Supplementary Note: Substitutions in a nanobody directed at a response regulator from Mailhella

Target, response regulator (possibly one domain of it): MEALVITPRPDFWDALRPAFAAHEASLRCVPTLEEGYALLRTSRFDLALLDLDVDTDALRKAAIGVLSINAMVNMASVCGMGEEKFHSAMEGLGLIMDLPRTPDEADIGRLLEALRVIMG
Starting nanobody, the first reference: QVQLVESGGGLVQPGGSLRLSCAASGFTSSNSRMAWFRQAPGKEREGVSWLFLVVDLTTYVDSVKDRFTISRHNANNTVYLQMNMLKPEDTAIYYCAAFKSTYYGNAATRVDYWGQGTQVTVSS

In silico complex, binder last:
């Protein structure tokens, strides 16, 4: 399992690599949406993590950008926006969940277990 | 109870066109995603095109981009797939698909309702 992480804070995600490895997953970080989109066109990923420090409208547009390249890539956001706001802002796109702003190992485990069920 | 009924399949020469229809009953248009999948003999069912109703977005797999167009007619709750410049590789059973949830991905394993399928054969 390979995850693409679009993030301005790669060191934070590097610290979580052991949590991903414990679930037989790897991650590749890129700093911008443009670089993330370029990789999605040329490489296969099971998951795209949108760790963007942006408002909900920009996050929605970023997710639409992923779907425009590959509708079958699973997506999660990293905003900690609460269920009600996540539902209203991100409904209809097939996102699998929204993680806290500072996800821990348990959050990563929950995400990757959910992803494994979705992938079947 | 949701029912999806495909029509419009058939035999066509390479370079030809077909328009598939999917009539949906018992299905509301709000928050729903609809898609076309296809299955060639001996292969797994694969995605072709998606219609994301909430965001008014259409997407396509690379192999059909610029040849196929997914669209919807709200008045009769029908989804279409216009297929142009058909190739022998497009030969398959085409399935209309609907997703009940607006979450949890867009792959075949997450489809809640399937149509019966319509055969498309591209042969000279």
């Amino acid at each position: 399992m390979e995850a693409l992480v679009i993030t301005p804070r790669p060191d934070f995600w590097d610290a979580l690599r052991p949590a991903f490895a414990a679930h037989e997953a790897s991650l590749r970080c890129v700093p911008t949406l443009e670089e993330g989109y370029a990789l999605l066109r040329t490489s296969r990923f099971d998951l795209a993590l949108l760790d963007l420090d942006v408002d909900t409208d920009a996050l929605r547009k970023a997710a639409i950008g992923v779907l425009s390249i590959n509708a079958m890539v699973n997506m999660a956001s990293v905003c900690g926006m609460g269920e009600e706001k996540f539902h209203s802002a991100m409904e209809g796109l097939g996102l699998i969940m929204d993680l806290p702003r500072t996800p821990d190992e348990a959050d990563i485990g929950r995400l990757l277990e959910a992803l494994r069920v979705i992938m079947g | 109870q949701v029912q999806l009924v495909e029509s419009g399949g058939g035999l066509v020469q390479p370079g030809g066109s077909l328009r598939l229809s999917c009539a949906a009953s018992g299905f509301t248009s709000s928050n729903s995603r609809m898609a076309w999948f296809r299955q060639a003999p001996g292969k797994e069912r694969e995605g072709v095109s998606w219609l994301f109703l909430v965001v008014d977005l259409t997407t396509y797999v690379d192999s059909v981009k610029d040849r196929f167009t997914i669209s919807r007619h709200n008045a009769n709750n029908t989804v279409y797939l216009q297929m142009n410049m058909l190739k022998p590789e497009d030969t398959a059973i085409y399935y209309c698909a609907a997703f009940k949830s607006t979450y949890y991905g867009n792959a075949a394993t997450r489809v809640d309702y399937w149509g019966q399928g319509t055969q498309v054969t591209v042969s000279s």

Residues are numbered sequentially along each chain shown, not by an antibody scheme. Both the structures and the binding changes described here are computed by a model from predicted interfaces; none is measured.

The site on the target combines a helix face (Ile64, Leu67, Ser68), the loop residues Ala71 and Met72, the loop from Glu91 to Ile96, and a second helix near its end (Val117, Ile118, Met119). It is largely hydrophobic, with backbone groups open to hydrogen bonding in the loops. In the starting model, the nanobody's CDR2 covers the first helix and Ala71 with Trp50, Phe52, Val55 and Leu57, while its CDR3, residues 102 to 110, runs along the 91 to 96 loop towards Ile118. Each mutant below is built on the reference, meaning the best design up to that point.

Mutant 1. Leu57Asn, Tyr103Leu and Tyr104Thr together seem to diminish predicted affinity, and by a large margin; the reference stays. In the reference, Leu57 (CDR2) lies against target Ile64 and Leu67, Tyr103 (CDR3) against Phe86, His87 and Leu95, and Tyr104 against Ile96 and Ile118, with backbone hydrogen bonds to Gly94 and Leu95. The mutant gives no dependable placement, so its contacts cannot be read. Loss of hydrophobic and aromatic surface probably contributes, but the three effects are not separable.

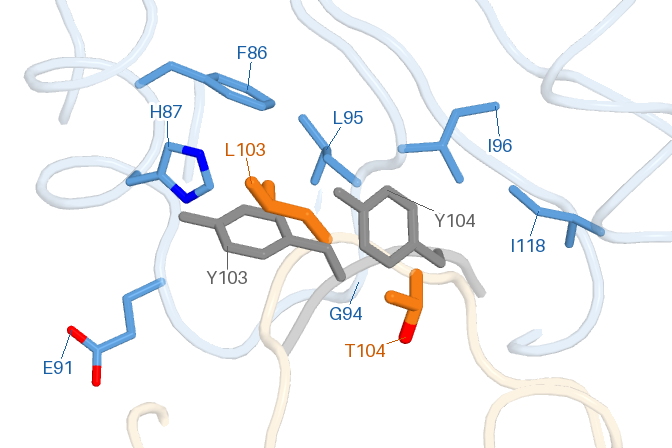
Close-up of Tyr103Leu and Tyr104Thr, old side chains gray and new ones orange, with target residues Phe86, His87, Glu91, Gly94, Leu95, Ile96 and Ile118 in blue. The close-ups each come from a single predicted structure, whose polar contacts are dashed; some don't hold up in repeat predictions, and the text doesn't count them.

Mutant 2. What Thr102Ser does, basically, is boost predicted binding, and it becomes the reference. Thr102 (CDR3) touches target Glu91 and Gly92 and pairs backbone to backbone with Gly94. Ser102 keeps the Glu91 contact and the Gly94 pairing, adds a backbone pairing with Leu93, and its side chain now hydrogen-bonds to the backbone of Gly92. A likely reason is that serine keeps the hydroxyl in a smaller side chain.

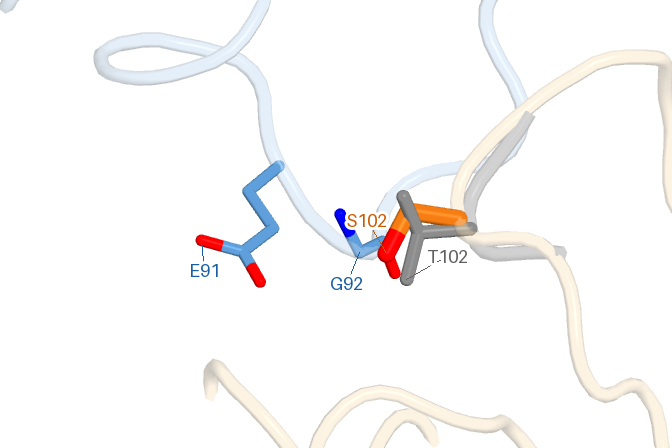
Close-up of Thr102Ser beside target residues Glu91 and Gly92.

Mutant 3. Phe52Val with Arg110Lys, when placed in the reference, is predicted to shift binding to the target very unfavorably; the reference stays. Phe52 (CDR2) rests on target Leu67, Ala71 and Leu93, whereas Val52 only grazes Leu67, Gly92 and Leu93. Lys110 (CDR3) keeps the contact of Arg110 with Ile118. The smaller, non-aromatic valine plausibly covers too little of the hydrophobic surface, though the pair is not tested apart.

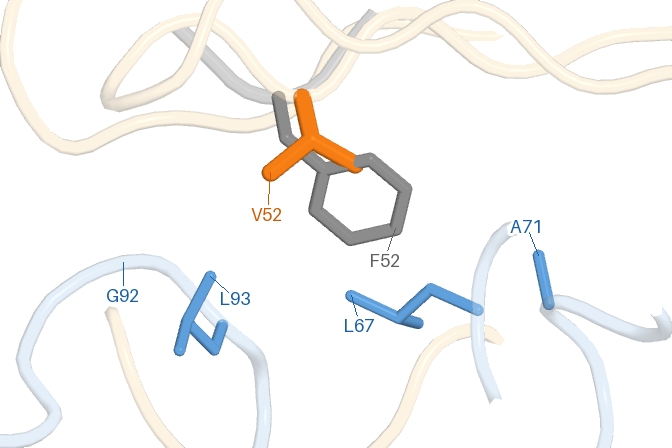
Close-up of Phe52Val beside target residues Leu67, Ala71, Gly92 and Leu93.

Mutant 4. Phe52Lys and Asn106Tyr together seem to diminish predicted affinity strongly, and the reference is kept. The first replaces the aromatic ring over Leu67, Ala71 and Leu93 with a charged chain; the second removes a CDR3 side chain that hydrogen-bonds to the backbone of target Ala71. Neither new residue is placed reliably. A positive charge among hydrophobic residues is a reasonable suspect, but the share of each substitution is unknown.

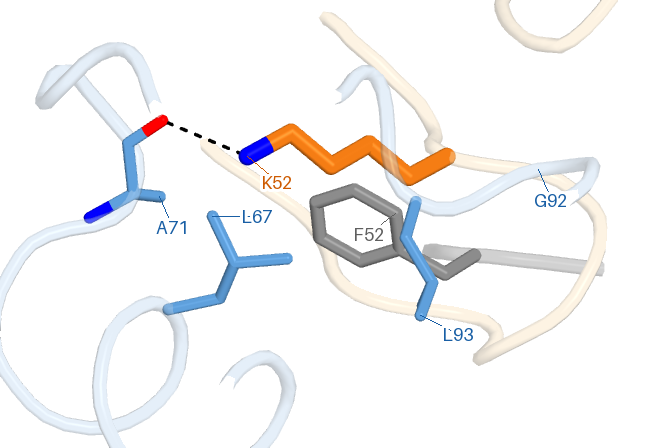
Close-up of Phe52Lys beside target residues Leu67, Ala71, Gly92 and Leu93.

Mutant 5. What Phe52Ser, Tyr104Met and Gly105Leu do together, basically, is reduce predicted binding by a large margin; the reference is unchanged. Phe52 loses its ring to a small polar group, Tyr104 is exchanged for a flexible, non-aromatic chain, and Gly105, whose backbone pairs with that of target Gly94, acquires a side chain. The model finds no trustworthy arrangement for any of the three, so the contacts do not say which matters most.

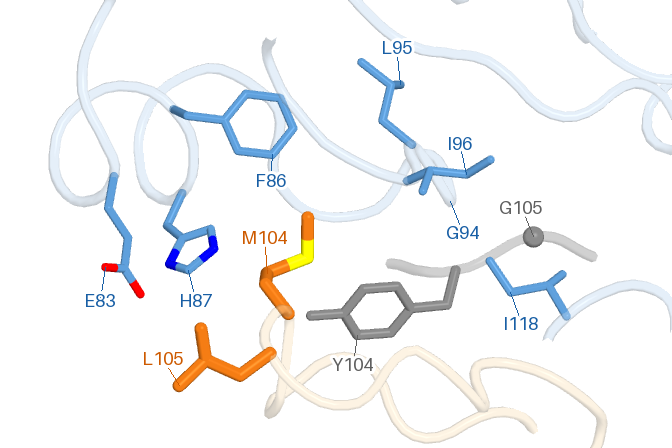
Close-up of Tyr104Met and Gly105Leu, laid onto the earlier design's pose, with target residues Glu83, Phe86, His87, Gly94, Leu95, Ile96 and Ile118.

Mutant 6. Ala107Gly with Thr109Asn, when placed in the reference, is predicted to shift binding to the target favorably, and the pair is carried forward. Position 107 (CDR3) has only a marginal contact with target Met72 before and after. At 109, also in CDR3, the threonine side chain hydrogen-bonds to the backbone of Ile118; the asparagine bonds to the backbone of both Ile118 and Met119. The longer polar amide may explain the gain, but neither substitution is isolated.

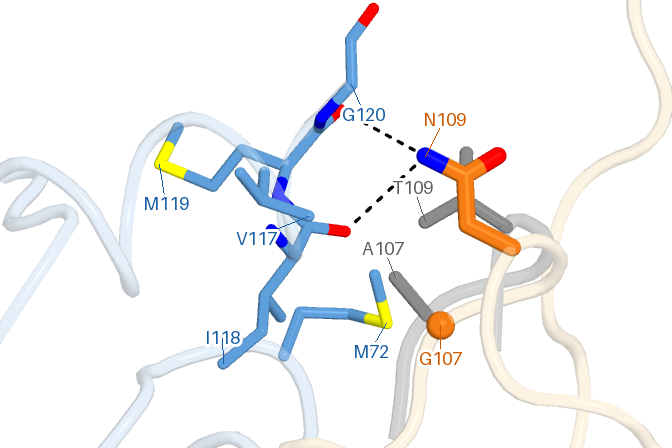
Close-up of Thr109Asn and Ala107Gly beside target residues Met72, Val117, Ile118, Met119 and Gly120.

Mutant 7. Tyr103Met and Gly105Arg together seem to diminish predicted affinity strongly; the reference stays. Tyr103 now touches target Phe86, His87, Met90 and Leu95, and its side chain hydrogen-bonds to the backbone of His87 and Glu91. Met103 retains only Met90 and meets Glu91, with a new backbone bond to Ile96. Arg105 has no steady contact, and the Gly105 pairing with Gly94 is gone. The whole pose moves, which blurs any single cause.

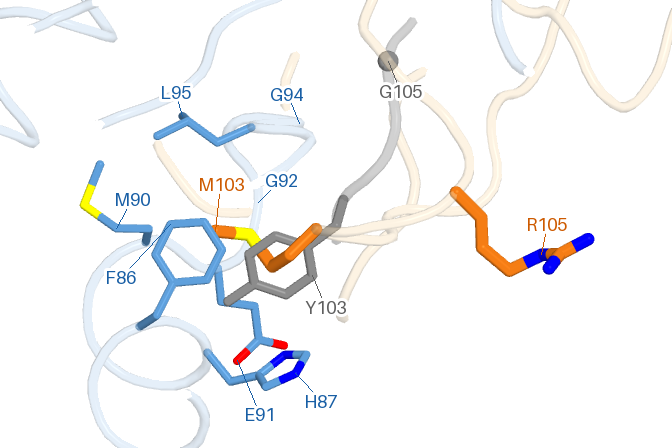
Close-up of Tyr103Met and Gly105Arg beside target residues Phe86, His87, Met90, Glu91, Gly92, Gly94 and Leu95.

Mutant 8. What Tyr104Ser does, basically, is reduce predicted binding, so the reference is retained. Tyr104 lies against target Ile96 and Ile118 and pairs through its backbone with Gly94 and Leu95. Ser104 makes only faint contact with these four residues, and Ser102 loses its backbone bond to Leu93. Serine is probably too small and polar to replace the ring's contact with the two isoleucines.

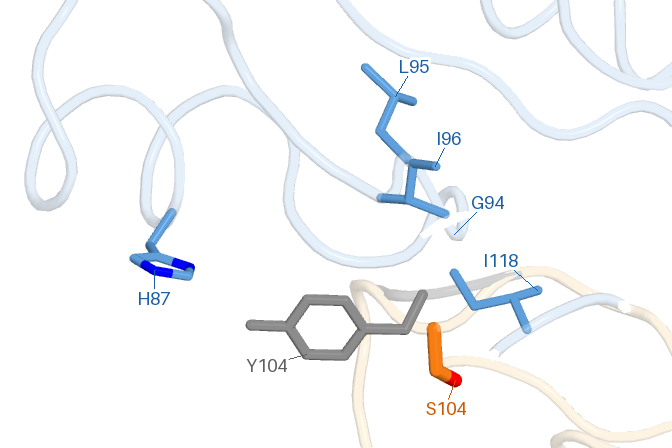
Close-up of Tyr104Ser beside target residues His87, Gly94, Leu95, Ile96 and Ile118.

Mutant 9. Trp50Asp, when placed in the reference, is predicted to shift binding to the target unfavorably; the reference stays. Trp50 (CDR2) covers target Ala71 and Met72, and Asp50 reaches only Ala71. The nanobody's Phe37 and Asn106 move onto Met72, but Phe52, Val55 and Leu57 each lose a contact. A small, negatively charged side chain is presumably a poor substitute for a large aromatic one here.

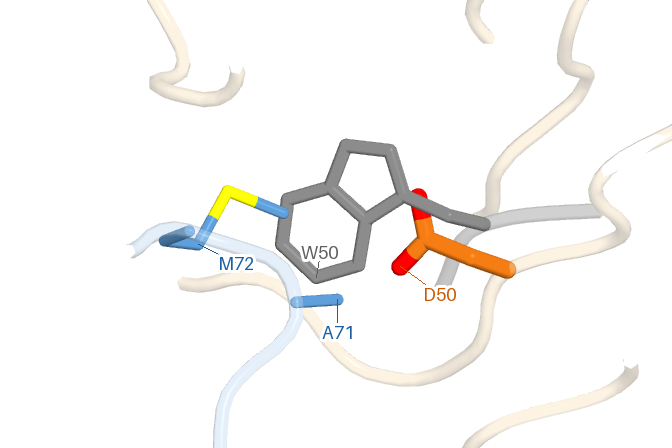
Close-up of Trp50Asp beside target residues Ala71 and Met72.

Mutant 10. Tyr103Ile seems to diminish predicted affinity, and the reference is kept. Ile103 still touches target His87 and Leu95 but gives up Phe86, Met90 and the side-chain hydrogen bonds to the backbone of His87 and Glu91. Ser102 and Tyr104 also lose hydrogen bonds along the loop. Isoleucine is hydrophobic but has no polar group, which may account for part of the loss.

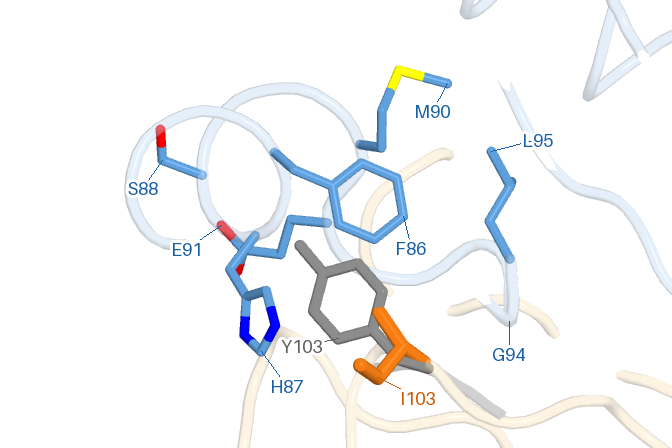
Close-up of Tyr103Ile beside target residues Phe86, His87, Ser88, Met90, Glu91, Gly94 and Leu95.

Mutant 11. What Phe52His and Leu57Tyr do together, basically, is reduce predicted binding by a large margin; the reference is unchanged. His52 leaves Leu67, Ala71 and Leu93 and instead hydrogen-bonds to the backbone of target Gly92. Tyr57 stays on Ile64, loses Leu67 and gains a hydrogen bond to Ser68. The new polar contacts apparently do not repay the lost hydrophobic ones, and this mutant alone cannot apportion the effect.

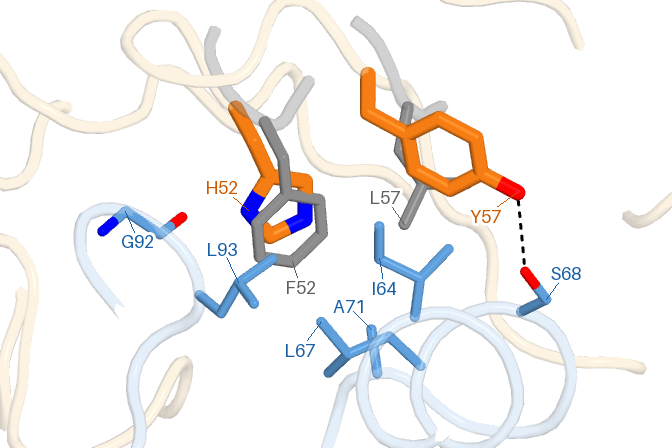
Close-up of Phe52His and Leu57Tyr beside target residues Ile64, Leu67, Ser68, Ala71, Gly92 and Leu93.

Mutant 12. Phe52His on its own, when placed in the reference, is predicted to shift binding to the target very unfavorably; the reference stays. His52 keeps Leu67 but loses Ala71 and Leu93, and Thr59 no longer hydrogen-bonds to the backbone of Leu67. This substitution is therefore enough for a large predicted loss without Leu57Tyr. Histidine is aromatic but smaller and more polar than phenylalanine, a likely handicap on this surface.

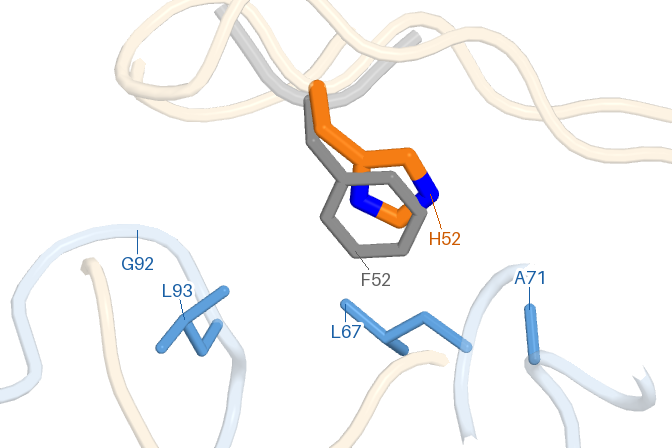
Close-up of Phe52His beside target residues Leu67, Ala71, Gly92 and Leu93.

Mutant 13. Thr59Asn, Ser102Ile and Gly107Trp together seem to diminish predicted affinity strongly, and the reference is kept. Asn59 (CDR2) hydrogen-bonds to the backbone of target Leu67 and Ser68, where Thr59 reaches only Leu67. Ile102, however, loses every hydrogen bond of Ser102, and Trp107 lands on Ala114 and Ile118 as the pose shifts. The bulk of tryptophan in place of glycine may force that shift, but the three are not separated.

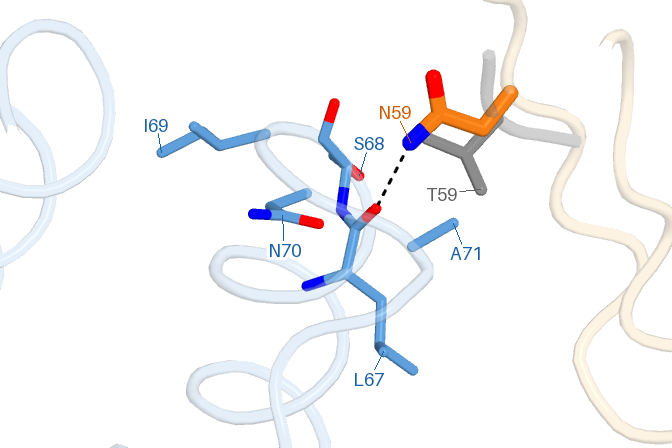
Close-up of Thr59Asn beside target residues Leu67, Ser68, Ile69, Asn70 and Ala71.

Mutant 14. What Ser29Phe, Tyr103Arg and Tyr104Pro do together, basically, is boost predicted binding, and all three enter the reference. Position 29 (CDR1) has no steady target contact before or after. Arg103 barely meets Gly94, abandoning the contacts of Tyr103; Pro104 keeps Ile118 but not Ile96 or the backbone bonds. Ser102 loses contacts too, while Arg33, Leu57 and Thr59 gain some. The contacts do not explain the improvement, nor which substitution brings it.

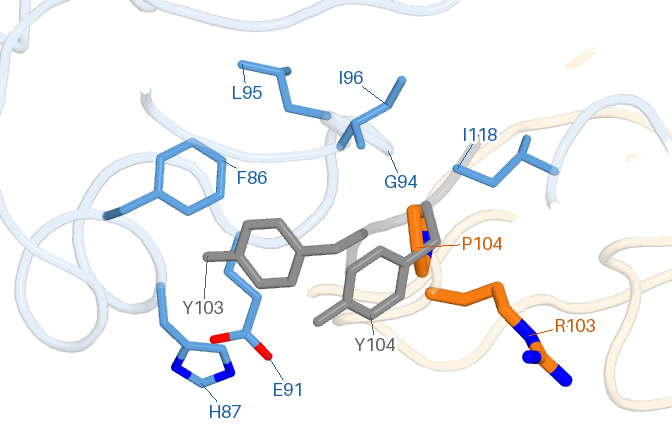
Close-up of Tyr103Arg and Tyr104Pro beside target residues Phe86, His87, Glu91, Gly94, Leu95, Ile96 and Ile118.

Mutant 15. Asn106Glu, when placed in the reference, is predicted to shift binding to the target unfavorably; the reference stays. The Asn106 side chain hydrogen-bonds to the backbone of target Ala71. Glu106 makes only weak contact with Ala71, Met72, Leu93 and Gly94, and Leu57 and Thr59 lose contacts on the first helix. The longer, negatively charged side chain seems a poor replacement for the neutral amide.

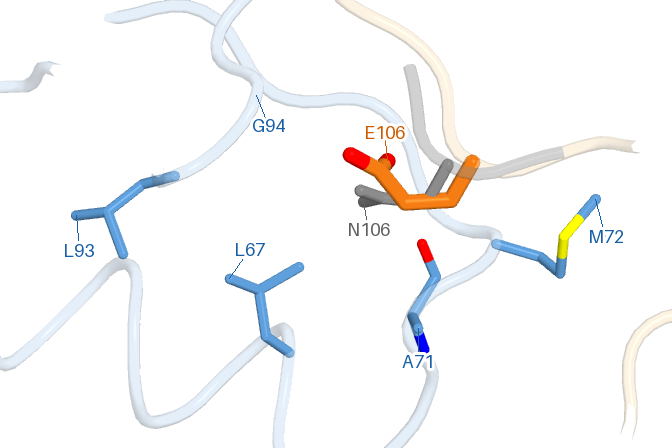
Close-up of Asn106Glu beside target residues Leu67, Ala71, Met72, Leu93 and Gly94.

Mutant 16. Phe52Leu, Leu57Glu and Gly105Ser together seem to diminish predicted affinity strongly, and the reference is kept. Phe52 and Leu57 together cover Ile64, Leu67, Ser68, Ala71 and Leu93 of the target, and Gly105 pairs with the backbone of Gly94. The mutant has no reliable placement. Glutamate puts a charge where leucine meets hydrophobic residues, a probable but unisolated contributor.

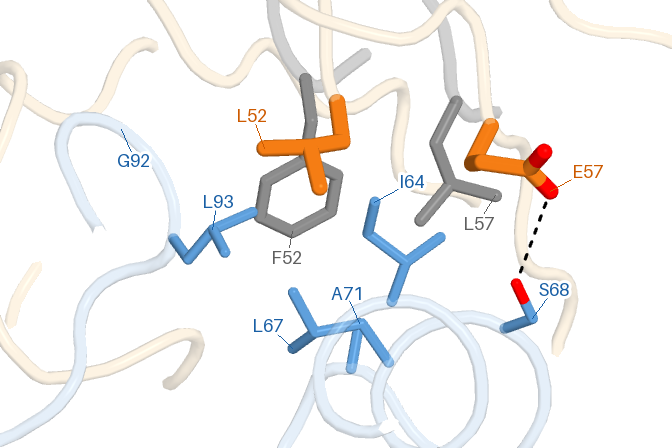
Close-up of Phe52Leu and Leu57Glu beside target residues Ile64, Leu67, Ser68, Ala71, Gly92 and Leu93.

Mutant 17. What Ser101Lys does, basically, is leave predicted binding about as it was; the reference is not replaced. Ser101 (CDR3) touches and hydrogen-bonds to target Glu91 and pairs through its backbone with Gly92. Lys101 loses the hydrogen bond to Glu91 but keeps the other two interactions. Attraction between lysine's positive charge and the glutamate may offset the loss, along with the contacts that Leu57 and Thr59 give up.

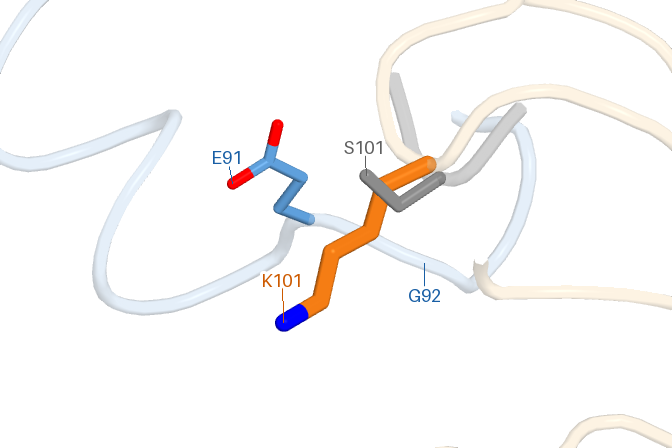
Close-up of Ser101Lys beside target residues Glu91 and Gly92.

The best design overall is the reference set by mutant 14, which carries Ser29Phe, Thr102Ser, Tyr103Arg, Tyr104Pro, Ala107Gly and Thr109Asn. Its predicted binding is far better than that of the starting nanobody.

Final nanobody: QVQLVESGGGLVQPGGSLRLSCAASGFTFSNSRMAWFRQAPGKEREGVSWLFLVVDLTTYVDSVKDRFTISRHNANNTVYLQMNMLKPEDTAIYYCAAFKSSRPGNGANRVDYWGQGTQVTVSS

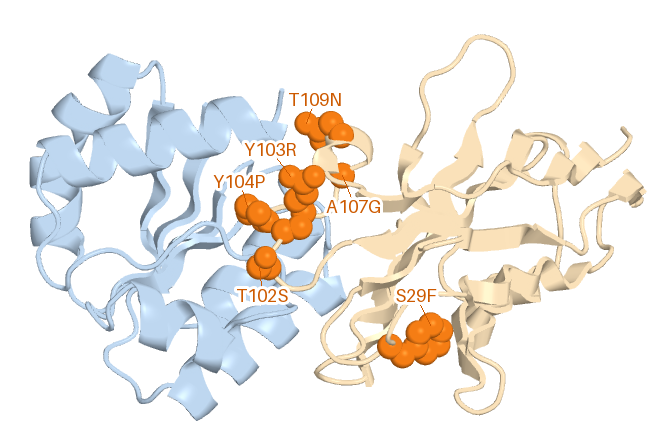
The whole final complex, target pale blue and nanobody pale orange, with the side chains that differ from the start shown as orange spheres.

What the predictions favor for this target is a hydrophobic CDR2 joined to a CDR3 that hydrogen-bonds to exposed backbone. Position 52 is the clearest case: phenylalanine suits Leu67, Ala71 and Leu93, histidine alone is costly, and valine, lysine, serine and leucine all appear in mutants with large losses, though never alone. Tryptophan at 50 is favored over aspartate. Leucine at 57 is best kept, with the caution that asparagine, tyrosine and glutamate are tried only in combinations.

In CDR3, small or neutral polar side chains do well: serine at 102, asparagine at 106 for the backbone of Ala71, and, less certainly, asparagine at 109 for the backbone of Ile118. Glycine at 105 is prudent, since every mutant that replaces it loses heavily, always alongside other changes. Position 101 tolerates serine or lysine. Positions 103 and 104 depend on context: isoleucine at 103 and serine at 104 each cost binding when tyrosine is replaced singly, yet arginine and proline together, with phenylalanine at 29, are favored. The predictions advise against charge or lost bulk at 50 and 52, against glutamate at 106, and, more tentatively, against bulky side chains at 105 and 107.